Target, a carrier domain-containing protein from Holophagaceae: MDVFYQKLREILECEDVRRDSDIGDFENWDSLGVLTILAMIDSEYKVALSSEEFLTVRRVGDLEDLLRAKLGR

Starting binder, an antibody Fv: VH: QVQLPESGPRLVKPSETLSLTCSVSGESINSRLADYTWIRQHPGKGLEWIGNIFYGGNAKYSPSLKTRLTISIDTSKNQFYLRLNSATAADTAVYYCARYAFDVTSSISDAIITSVWGQGTTVTVSS VL: DIVMTQSPLSLPVTPGEPASISCRSSQSLPPIKGLYLLDWYLQKPGQSPQLLIYLGSNRASGVPDRFSGSGSGTYFTLKISRVEAEDVGVYYCMQGIQYPYTFGQGTKVEIK

Structure prediction before any mutation:
């Protein structure tokens, strides 16, 4: 998952992105930032997450877990 | 369906706090991925984004207003708020609240975006 | 800040004829899966702005197919294939890729 975190740090413009990071701590976690994150996941992993699934995310680790579930890992 | 009426005082004295409420109806604020946004329009001028708050995230502010501006949300009341301290005549404008929401079911290429605005409320800052 | 520059600022039109409005950004708007975070709004006289085009080229719900958006990089265009009287108002582009989000200065479309 190193690429996932690297890309996420780029999108969020934040170096400190950890599994336990609260999404509320990131200024770029808004509608357009989330669209960019969804597009990155589709591009890097060929995984389509719905906006309904994304609503369950409270910490970055929740998003990582959704991605792993889609990948069967 | 989704409506966002703005409310608050129409006249604010200089140096006082400009306070507005946006009441969201038709959907819960927490039911979709959306930005809840304040935009203003000075007399005879264009649109100015002044800040937003995203579901589960922090508020973001226009750099020119950041030191005076607070945007907050009350999910139990389904409302979000604008507070602009130390008002001046330059803050006289029509203030809009808006919801910028997206829905992705299978692919980002098929994203549907909606942008719903309130009717606007005129705030005059004058002695 | 990304500056969005619209041209023309005033556009007198004759009903039935085409119209074109451009929007230029001060820096390139990178695509997201071939989409651009650039929206077009119309503010009709006495009304709140309404979304016409999102993500560069997608028409919002209820928007007639005479409206189309295109462009890439730094240059984006809104076209109206045949202007109708109800299309008068001020048109704004907005970029949403970089904080703070910014609007163009507006293009006033009016019947001549």
């Amino acid at each position: 998952m190193d690429v996932f975190y690297q890309k996420l740090r780029e999108i969020l413009e934040c170096e400190d992105v950890r599994r336990d990071s609260d999404i509320g701590d990131f200024e770029n976690w808004d509608s357009l930032g989330v669209l960019t994150i969804l597009a990155m996941i589709d591009s890097e992993y060929k995984v389509a997450l719905s906006s309904e699934e994304f609503l369950t995310v409270r910490r970055v680790g929740d998003l990582e877990d959704l991605l792993r579930a889609k990948l069967g890992r | 369906q989704v409506q966002l009426p703005e409310s608050g005082p129409r006249l604010v004295k200089p140096s006082e706090t400009l306070s507005l409420t946006c009441s969201v109806s038709g959907e819960s604020i927490n039911s979709r991925l959306a930005d809840y946004t304040w935009i203003r329009q000075h007399p005879g001028k264009g649109l100015e984004w002044i800040g937003n708050i995203f579901y589960g995230g922090n508020a973001k502010y226009s750099p020119s207003l950041k030191t005076r501006l607070t945007i907050s949300i009350d999910t139990s009341k389904n409302q979000f708020y604008l507070r602009l301290n130390s008002a001046t005549a330059a803050d006289t404008a029509v203030y809009y609240c808006a919801r910028y929401a997206f829905d992705v079911t299978s692919s980002i290429s098929d994203a549907i975006i909606t942008s719903v605005w309130g009717q606007g409320t005129t705030v005059t800052v004058s002695s | 800040d990304i500056v969005m520059t619209q041209s023309p600022l005033s556009l007198p039109v004759t009903p039935g004829e085409p119209a074109s409005i451009s929007c230029r950004s001060s820096q390139s708007l990178p695509p997201i899966k071939g989409l651009y975070l650039l929206d077009w709004y119309l503010q009709k006289p006495g009304q709140s702005p309404q979304l016409l085009i999102y993500l560069g080229s997608n028409r919002a719900s209820g928007v007639p197919d005479r409206f189309s958006g295109s462009g890439s990089g730094t240059y984006f265009t809104l076209k109206i294939s045949r202007v109708e009287a109800e299309d008068v108002g001020v048109y704004y582009c907005m970029q949403g890729i970089q904080y703070p989000y910014t609007f163009g200065q507006g293009t006033k479309v009016e019947i001549k």

The site ran from a polar target loop, F26 to D30, along a helix presenting S31, L32, V34, L35, T36, L38, A39 and D42, and across to a second helical patch at S51, F54 and L55. Target residues carry no prefix, while H: and L: mark the antibody's heavy and light chains, each numbered sequentially. All structures and changes in binding described here were predicted by computation, and none was measured.

Trial 1 made the changes H:D103S + H:I108E in CDR-H3. H:D103 had only grazed S51, whereas H:I108 had packed against L35 and A39. Predicted binding worsened relative to the starting design, which was kept. The serine still grazed S51, but the glutamate found no steady partner. A charged group was probably a poor substitute for isoleucine on this nonpolar stretch of helix.

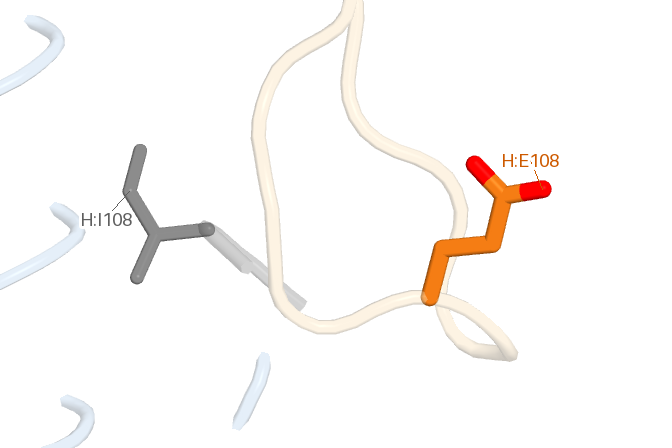
H:I108E is shown with the old binder laid onto the new pose, the old side chain gray and the new one orange; target residues, blue in close-ups, are too distant to appear here. Each close-up shows one of several predicted models, with close polar atoms joined by dashes; the text goes by what most predictions agree on, which may be fewer bonds.

Trial 2 combined H:N30F + H:F54M + H:D103H. Of the old residues, only H:F54 had been well engaged, lying against W29, D30, S31 and V34. The changes left the binder neither stronger nor weaker in prediction and were set aside. Methionine kept W29 and D30, H:F30 brushed L55, and H:H103 hydrogen-bonded to E52. Small gains may have offset the lost packing.

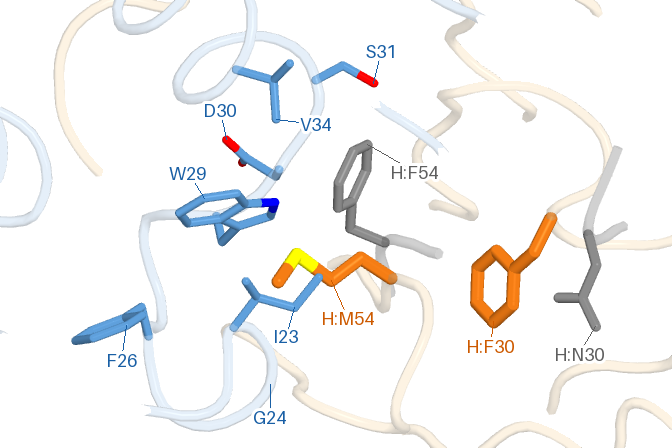
H:F54M + H:N30F are shown with target residues including W29, D30, S31 and V34.

Trial 3, H:F54G + H:Y100I, replaced the same phenylalanine along with a tyrosine that had touched L32 and bonded through its backbone to S31. The variant was predicted to be on par with the starting design. Glycine made no steady contact and isoleucine scarcely reached S31. The contacts did not explain why losing both rings cost so little.

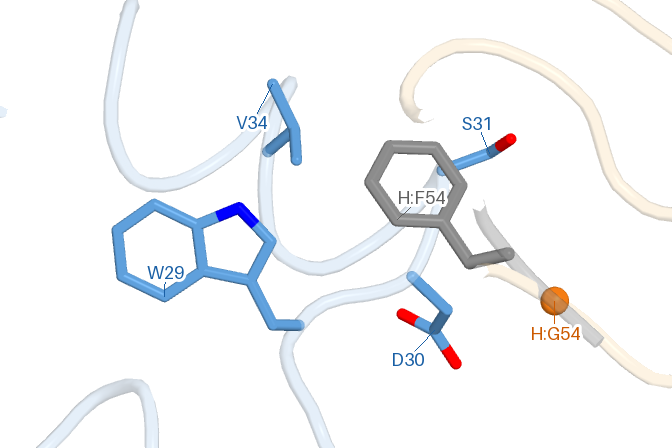
H:F54G is shown beside target W29, D30, S31 and V34.

Trial 4 introduced H:D35Y + H:G56Y + L:K33N. H:D35 had hydrogen-bonded to S31 near the like-charged D30, H:G56 had skimmed G24 and R58, and L:K33 had touched A39 and formed a salt bridge with D42. The variant was expected to bind about as strongly as the starting design. H:Y35 packed against S31 and H:Y56 against I23, while H:D35's hydrogen bonds and the salt bridge disappeared. New packing and relief of repulsion may have balanced those losses.

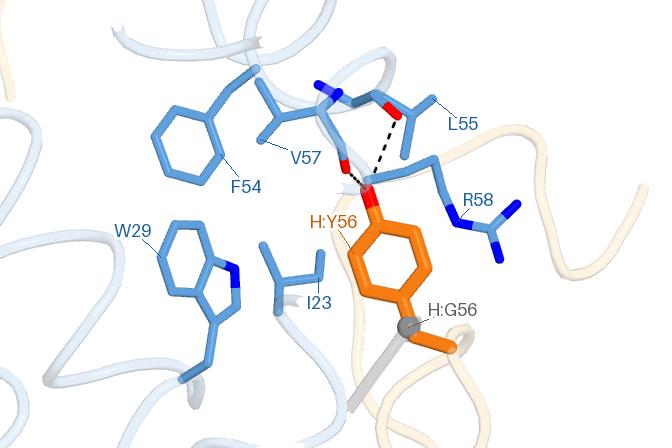
H:G56Y is shown with target I23, W29, F54, L55, V57 and R58.

Trial 5 tested H:N58R + H:F102Y. The asparagine had bonded to the backbone of G24, and the phenylalanine had covered S31, V34 and L35. Predicted binding held level. Arginine lay against D25 and E27, and tyrosine kept all the phenylalanine's partners, suggesting that either aromatic ring could cover this part of the helix.

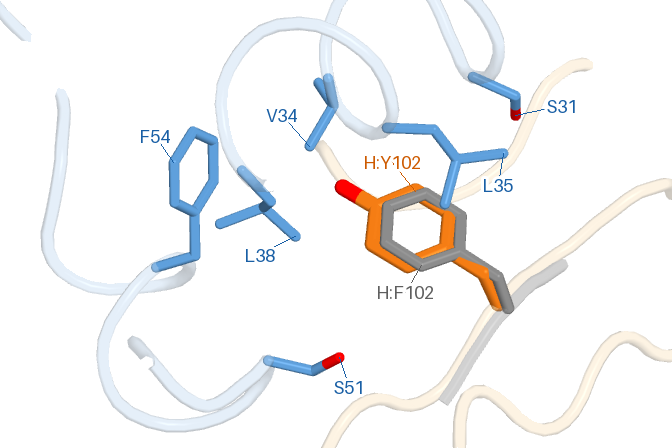
H:F102Y is shown with target S31, V34, L35, L38, S51 and F54.

Trial 6 made L:I32S + L:Y101F. L:I32 had rested on T36 and A39, while L:Y101 had touched L32 and hydrogen-bonded to D30. The pair made no clear difference to computed affinity. Serine only grazed A39, and phenylalanine kept L32 without the hydrogen bond. The tyrosine's hydroxyl therefore seemed dispensable in this setting.

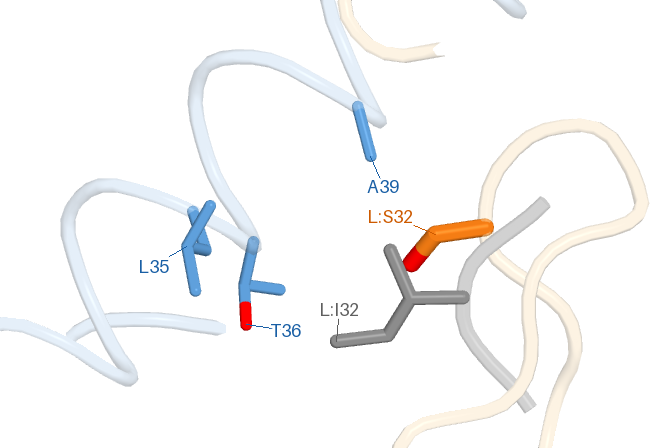
L:I32S is shown beside target L35, T36 and A39.

Trial 7, H:S31N + H:Y55P, altered two neighbors of L55: the serine had brushed it and the tyrosine had packed against it. The prediction put the variant level with the starting design, which remained the best design so far. Neither new residue held a steady contact, so the tyrosine's packing had probably contributed little.

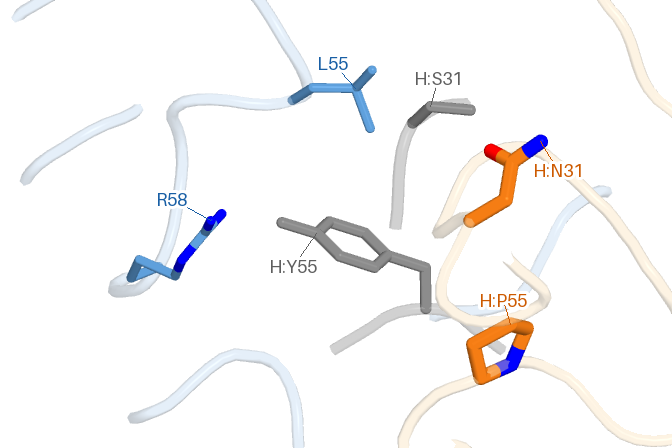
H:Y55P + H:S31N are shown with target L55 and R58.

Trial 8 introduced H:A111L + L:P30Q at positions that had made no steady contact. The variant was predicted to bind more strongly and became the best design so far. H:L111 now reached L35, while L:Q30 stayed off the target. Elsewhere, H:F102 gained L38 and CDR-L1 gained packing on T36, although L:K33 lost its salt bridge. The longer leucine plausibly buried more of the nonpolar helix face, but removing the proline may also have helped by reshaping CDR-L1.

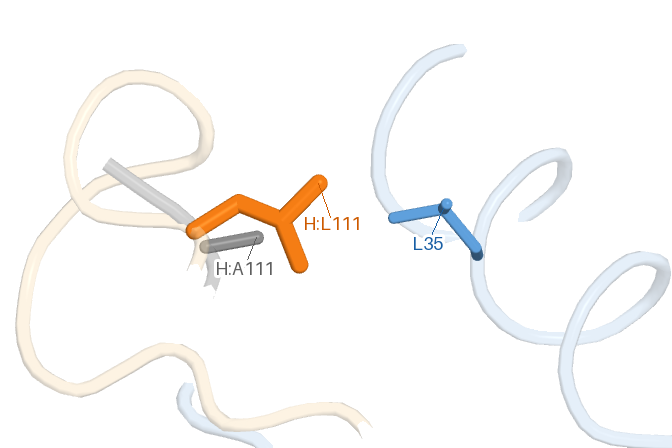
H:A111L is shown beside target L35.

Trial 9 applied H:F54L + H:V104L to this new design. H:F54 had spanned W29, D30, S31 and V34, and the backbone of H:V104 had hydrogen-bonded to S51. Predicted binding held, and the changes were not kept. H:L54 touched E27 instead, while H:L104 preserved the bonds to S51, as was reasonable for bonds made by the main chain.

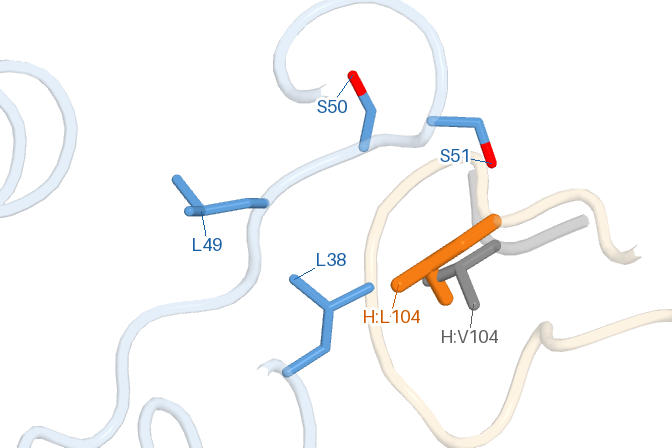
H:V104L is shown with target L38, L49, S50 and S51.

Trial 10 tested L:L37Q + L:G96T. The leucine had packed against L32, which the glycine had just reached. The pair weakened predicted binding and was dropped. Both new residues only skimmed L32, and H:D35 and H:Y100 lost backbone hydrogen bonds to S31. Polar glutamine may have covered L32 poorly, or threonine may have disturbed a spot suited to glycine.

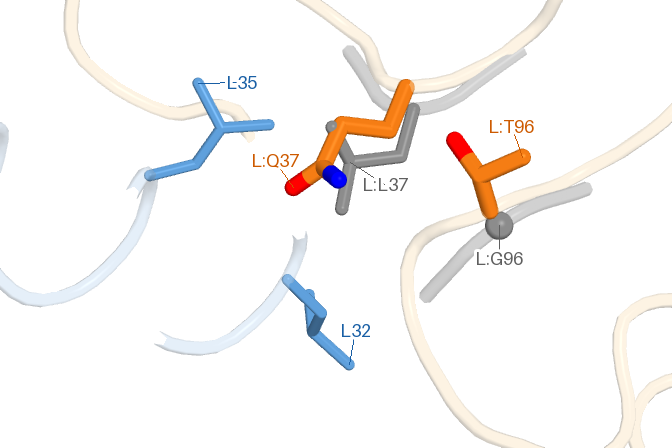
L:L37Q + L:G96T are shown with target L32 and L35, the old binder laid onto the new pose.

Trial 11 made H:F54Y + H:V104I, again replacing the ring beside W29 and D30 and the valine bonded to S51. The variant was predicted to be tighter than the best design so far and took its place. Tyrosine kept W29 and D30, and isoleucine added packing on S50 while retaining the backbone bonds. H:R32 also gained hydrogen bonds to the backbones of L55 and V57. Isoleucine, branched like valine but larger, may have improved the fit, though neither change was tested alone.

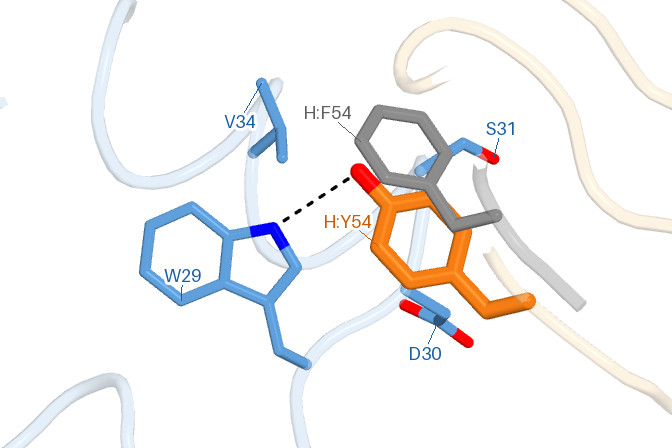
H:F54Y is shown with target W29, D30, S31 and V34.

Trial 12 introduced H:R32F + H:N58K. The arginine had made those bonds to L55 and V57, and the asparagine had bonded to the backbone of F26. The variant was expected to bind about as strongly as the best design so far, which stayed. H:F32 settled among I23, W29, V34, F54 and L55, and H:K58 bonded to the backbone of G24. Nonpolar packing apparently replaced hydrogen bonding without a net gain.

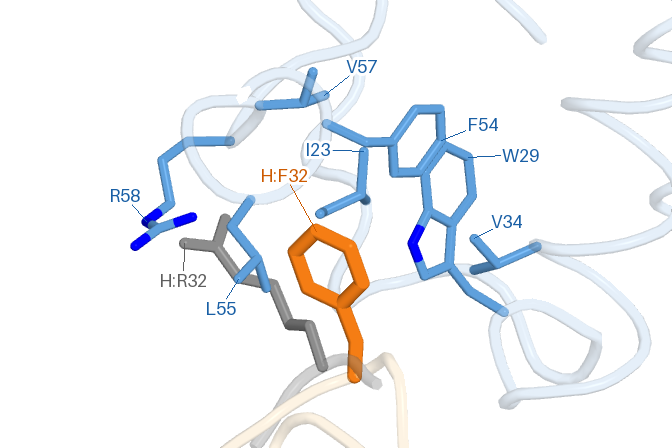
H:R32F is shown with target residues including I23, W29, V34, F54 and L55.

Trial 13 combined H:Y54R + H:S107T + H:I108L + L:G96E. H:Y54 had lain on W29 and D30, and H:I108 on A39 and D42; H:S107 had grazed A48, and L:G96 had grazed L32. Predicted binding worsened, and the set was discarded. Yet arginine added bonds to the backbones of F26 and W29, threonine packed against A48, and leucine kept the isoleucine's partners. Glutamate pressed against L32, and L:Y101 lost its bond to D30. Placing a charge on L32 was one plausible cost, and both variants that replaced L:G96 had now fared worse.

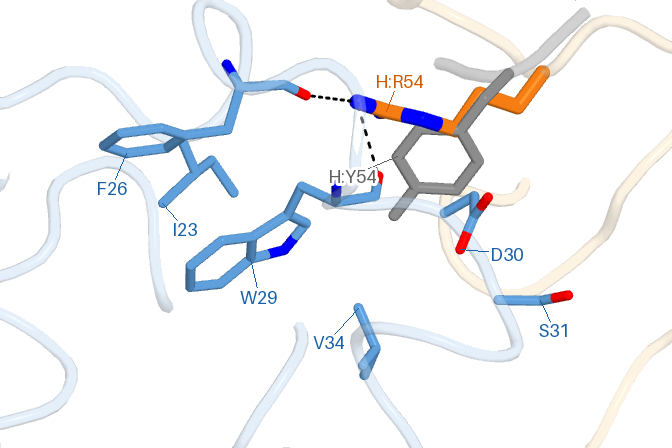
H:Y54R is shown with target residues including F26, W29 and D30.

Trial 14 tested H:D103N + L:P31L + L:I32S. The aspartate had brushed S51, the proline had touched T36, and the isoleucine had rested on A39 and M40. The changes strengthened predicted binding and were carried forward. L:L31 stretched across L35, T36 and A39, while the other two new residues made only glancing contact. The leucine seemed to take over and extend its neighbor's cover of the helix, although a salt bridge gained between H:K60 and D30 may also have contributed.

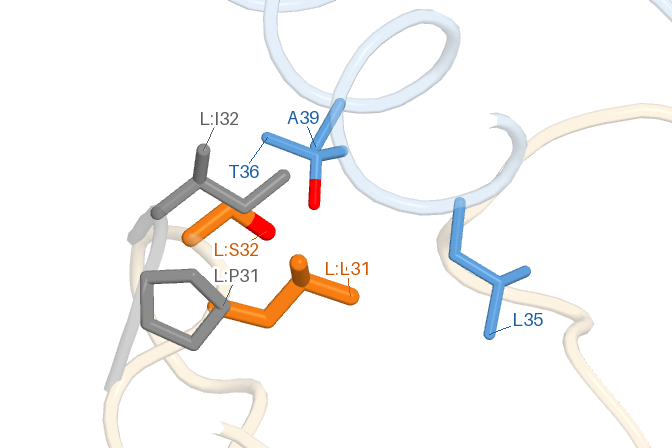
L:P31L + L:I32S are shown with target L35, T36 and A39, the old binder laid onto the new pose.

Trial 15 made H:R32Q + H:L33F + H:D35N + H:Y100R. H:R32 had bonded to L55 and V57 but sat near the like-charged R58. H:L33 had touched S51 and L55, H:D35 had bonded to S31, and H:Y100 no longer had a steady partner. The variant was predicted to be tighter and became the best design so far. H:F33 added V34, F54 and a backbone bond to S31, while H:N35 packed against D30 and S31 and bonded to the latter's backbone. H:Q32 rested on L55, and H:R100 scarcely reached S31. The larger ring probably filled the space between the helices, and the neutral amides avoided like charges near R58 and D30.

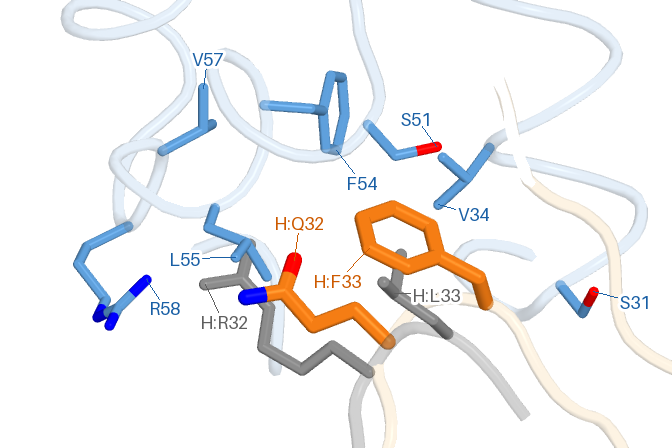
H:R32Q + H:L33F are shown with target residues including V34, S51, F54, L55 and R58.

Trial 16 introduced H:A34L + H:Y54Q + H:F102D. The alanine had grazed S31, the tyrosine had lain on W29 and D30, and the phenylalanine had covered S31, V34, L35 and L38. The variant was expected to bind less strongly than the best design so far and was dropped. H:L34 made no steady contact, H:Q54 bonded to the backbone of W29, and H:D102 only skimmed the surface. Trading a ring for a carboxylate over nonpolar residues was the likeliest cause.

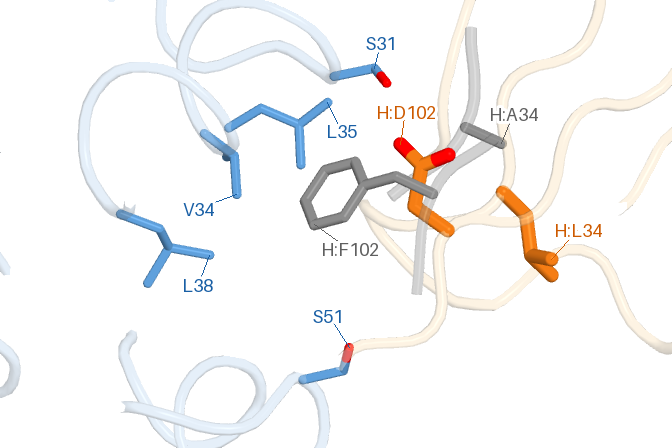
H:F102D + H:A34L are shown with target S31, V34, L35, L38 and S51.

Trial 17 tested H:N35L + L:L31D. The asparagine had touched D30 and bonded to the backbone of S31, and the leucine had covered L35 and A39. Predicted binding worsened sharply, and neither change was kept. H:L35 retained the packing but not the hydrogen bond, and L:D31 lost steady contact altogether. Since tyrosine at heavy position 35 had been tolerated without such a bond in trial 4, the aspartate facing the nonpolar helix was the stronger suspect.

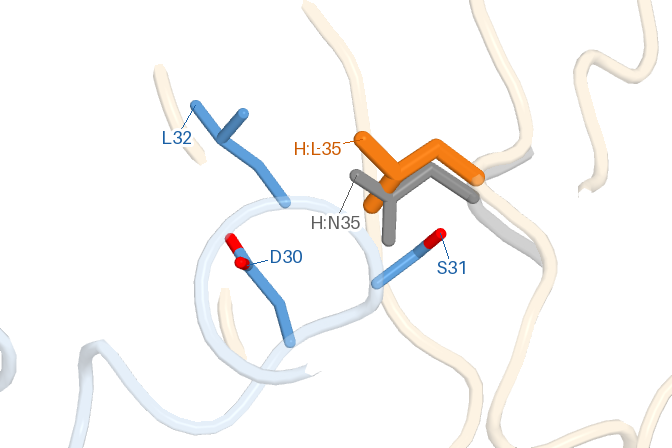
H:N35L is shown beside target D30, S31 and L32.

Trial 18, H:F33L + H:N35D, restored two starting residues. H:F33 had contacted S31, V34, S51, F54 and L55, and H:N35 had lain against D30 and S31. The pair lowered predicted affinity and was not adopted. Leucine kept only S51 and L55, while aspartate bonded to S31 but no longer packed against D30. This suggested that at least one of these positions had contributed to the gain in trial 15, without showing which.

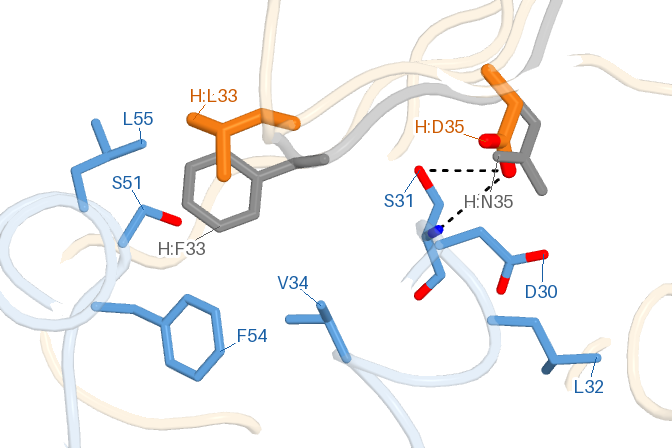
H:F33L + H:N35D are shown with target residues including D30, S31, V34, F54 and L55.

The best design overall came from trial 15 and also carried the changes of trials 8, 11 and 14. It was predicted to bind far better than the starting design, with a confidently modelled interface.

Its sequence was: VH: QVQLPESGPRLVKPSETLSLTCSVSGESINSQFANYTWIRQHPGKGLEWIGNIYYGGNAKYSPSLKTRLTISIDTSKNQFYLRLNSATAADTAVYYCARRAFNITSSISDLIITSVWGQGTTVTVSS VL: DIVMTQSPLSLPVTPGEPASISCRSSQSLQLSKGLYLLDWYLQKPGQSPQLLIYLGSNRASGVPDRFSGSGSGTYFTLKISRVEAEDVGVYYCMQGIQYPYTFGQGTKVEIK

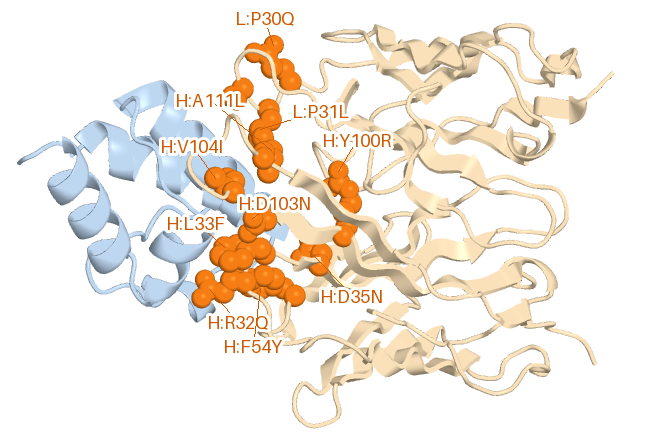
The final complex is shown with the target pale blue, the binder pale orange and the side chains that differ from the start as orange spheres.

The predictions chiefly favored nonpolar cover for the helix face from L32 to A39. Aromatic rings suited H:F33, across V34, F54 and L55, and H:F102, across V34, L35 and L38. Aliphatic side chains at H:I108, H:L111, L:L31 and L:L37 covered L35 and A39, while L:Y99 and L:Y101 lay against L32. At the edges, the favored design used H:I104 to pack against L38 and S50 while its backbone held S51, and placed neutral amides at H:Q32 and H:N35. H:Y54 lay on W29 and D30, though that position tolerated several uncharged replacements.

Because every trial combined changes, these individual preferences remained inferences. The clearest thing to avoid was an acidic side chain facing the nonpolar helix: every variant with one at heavy position 102 or 108, or light position 31 or 96, was predicted to bind more weakly.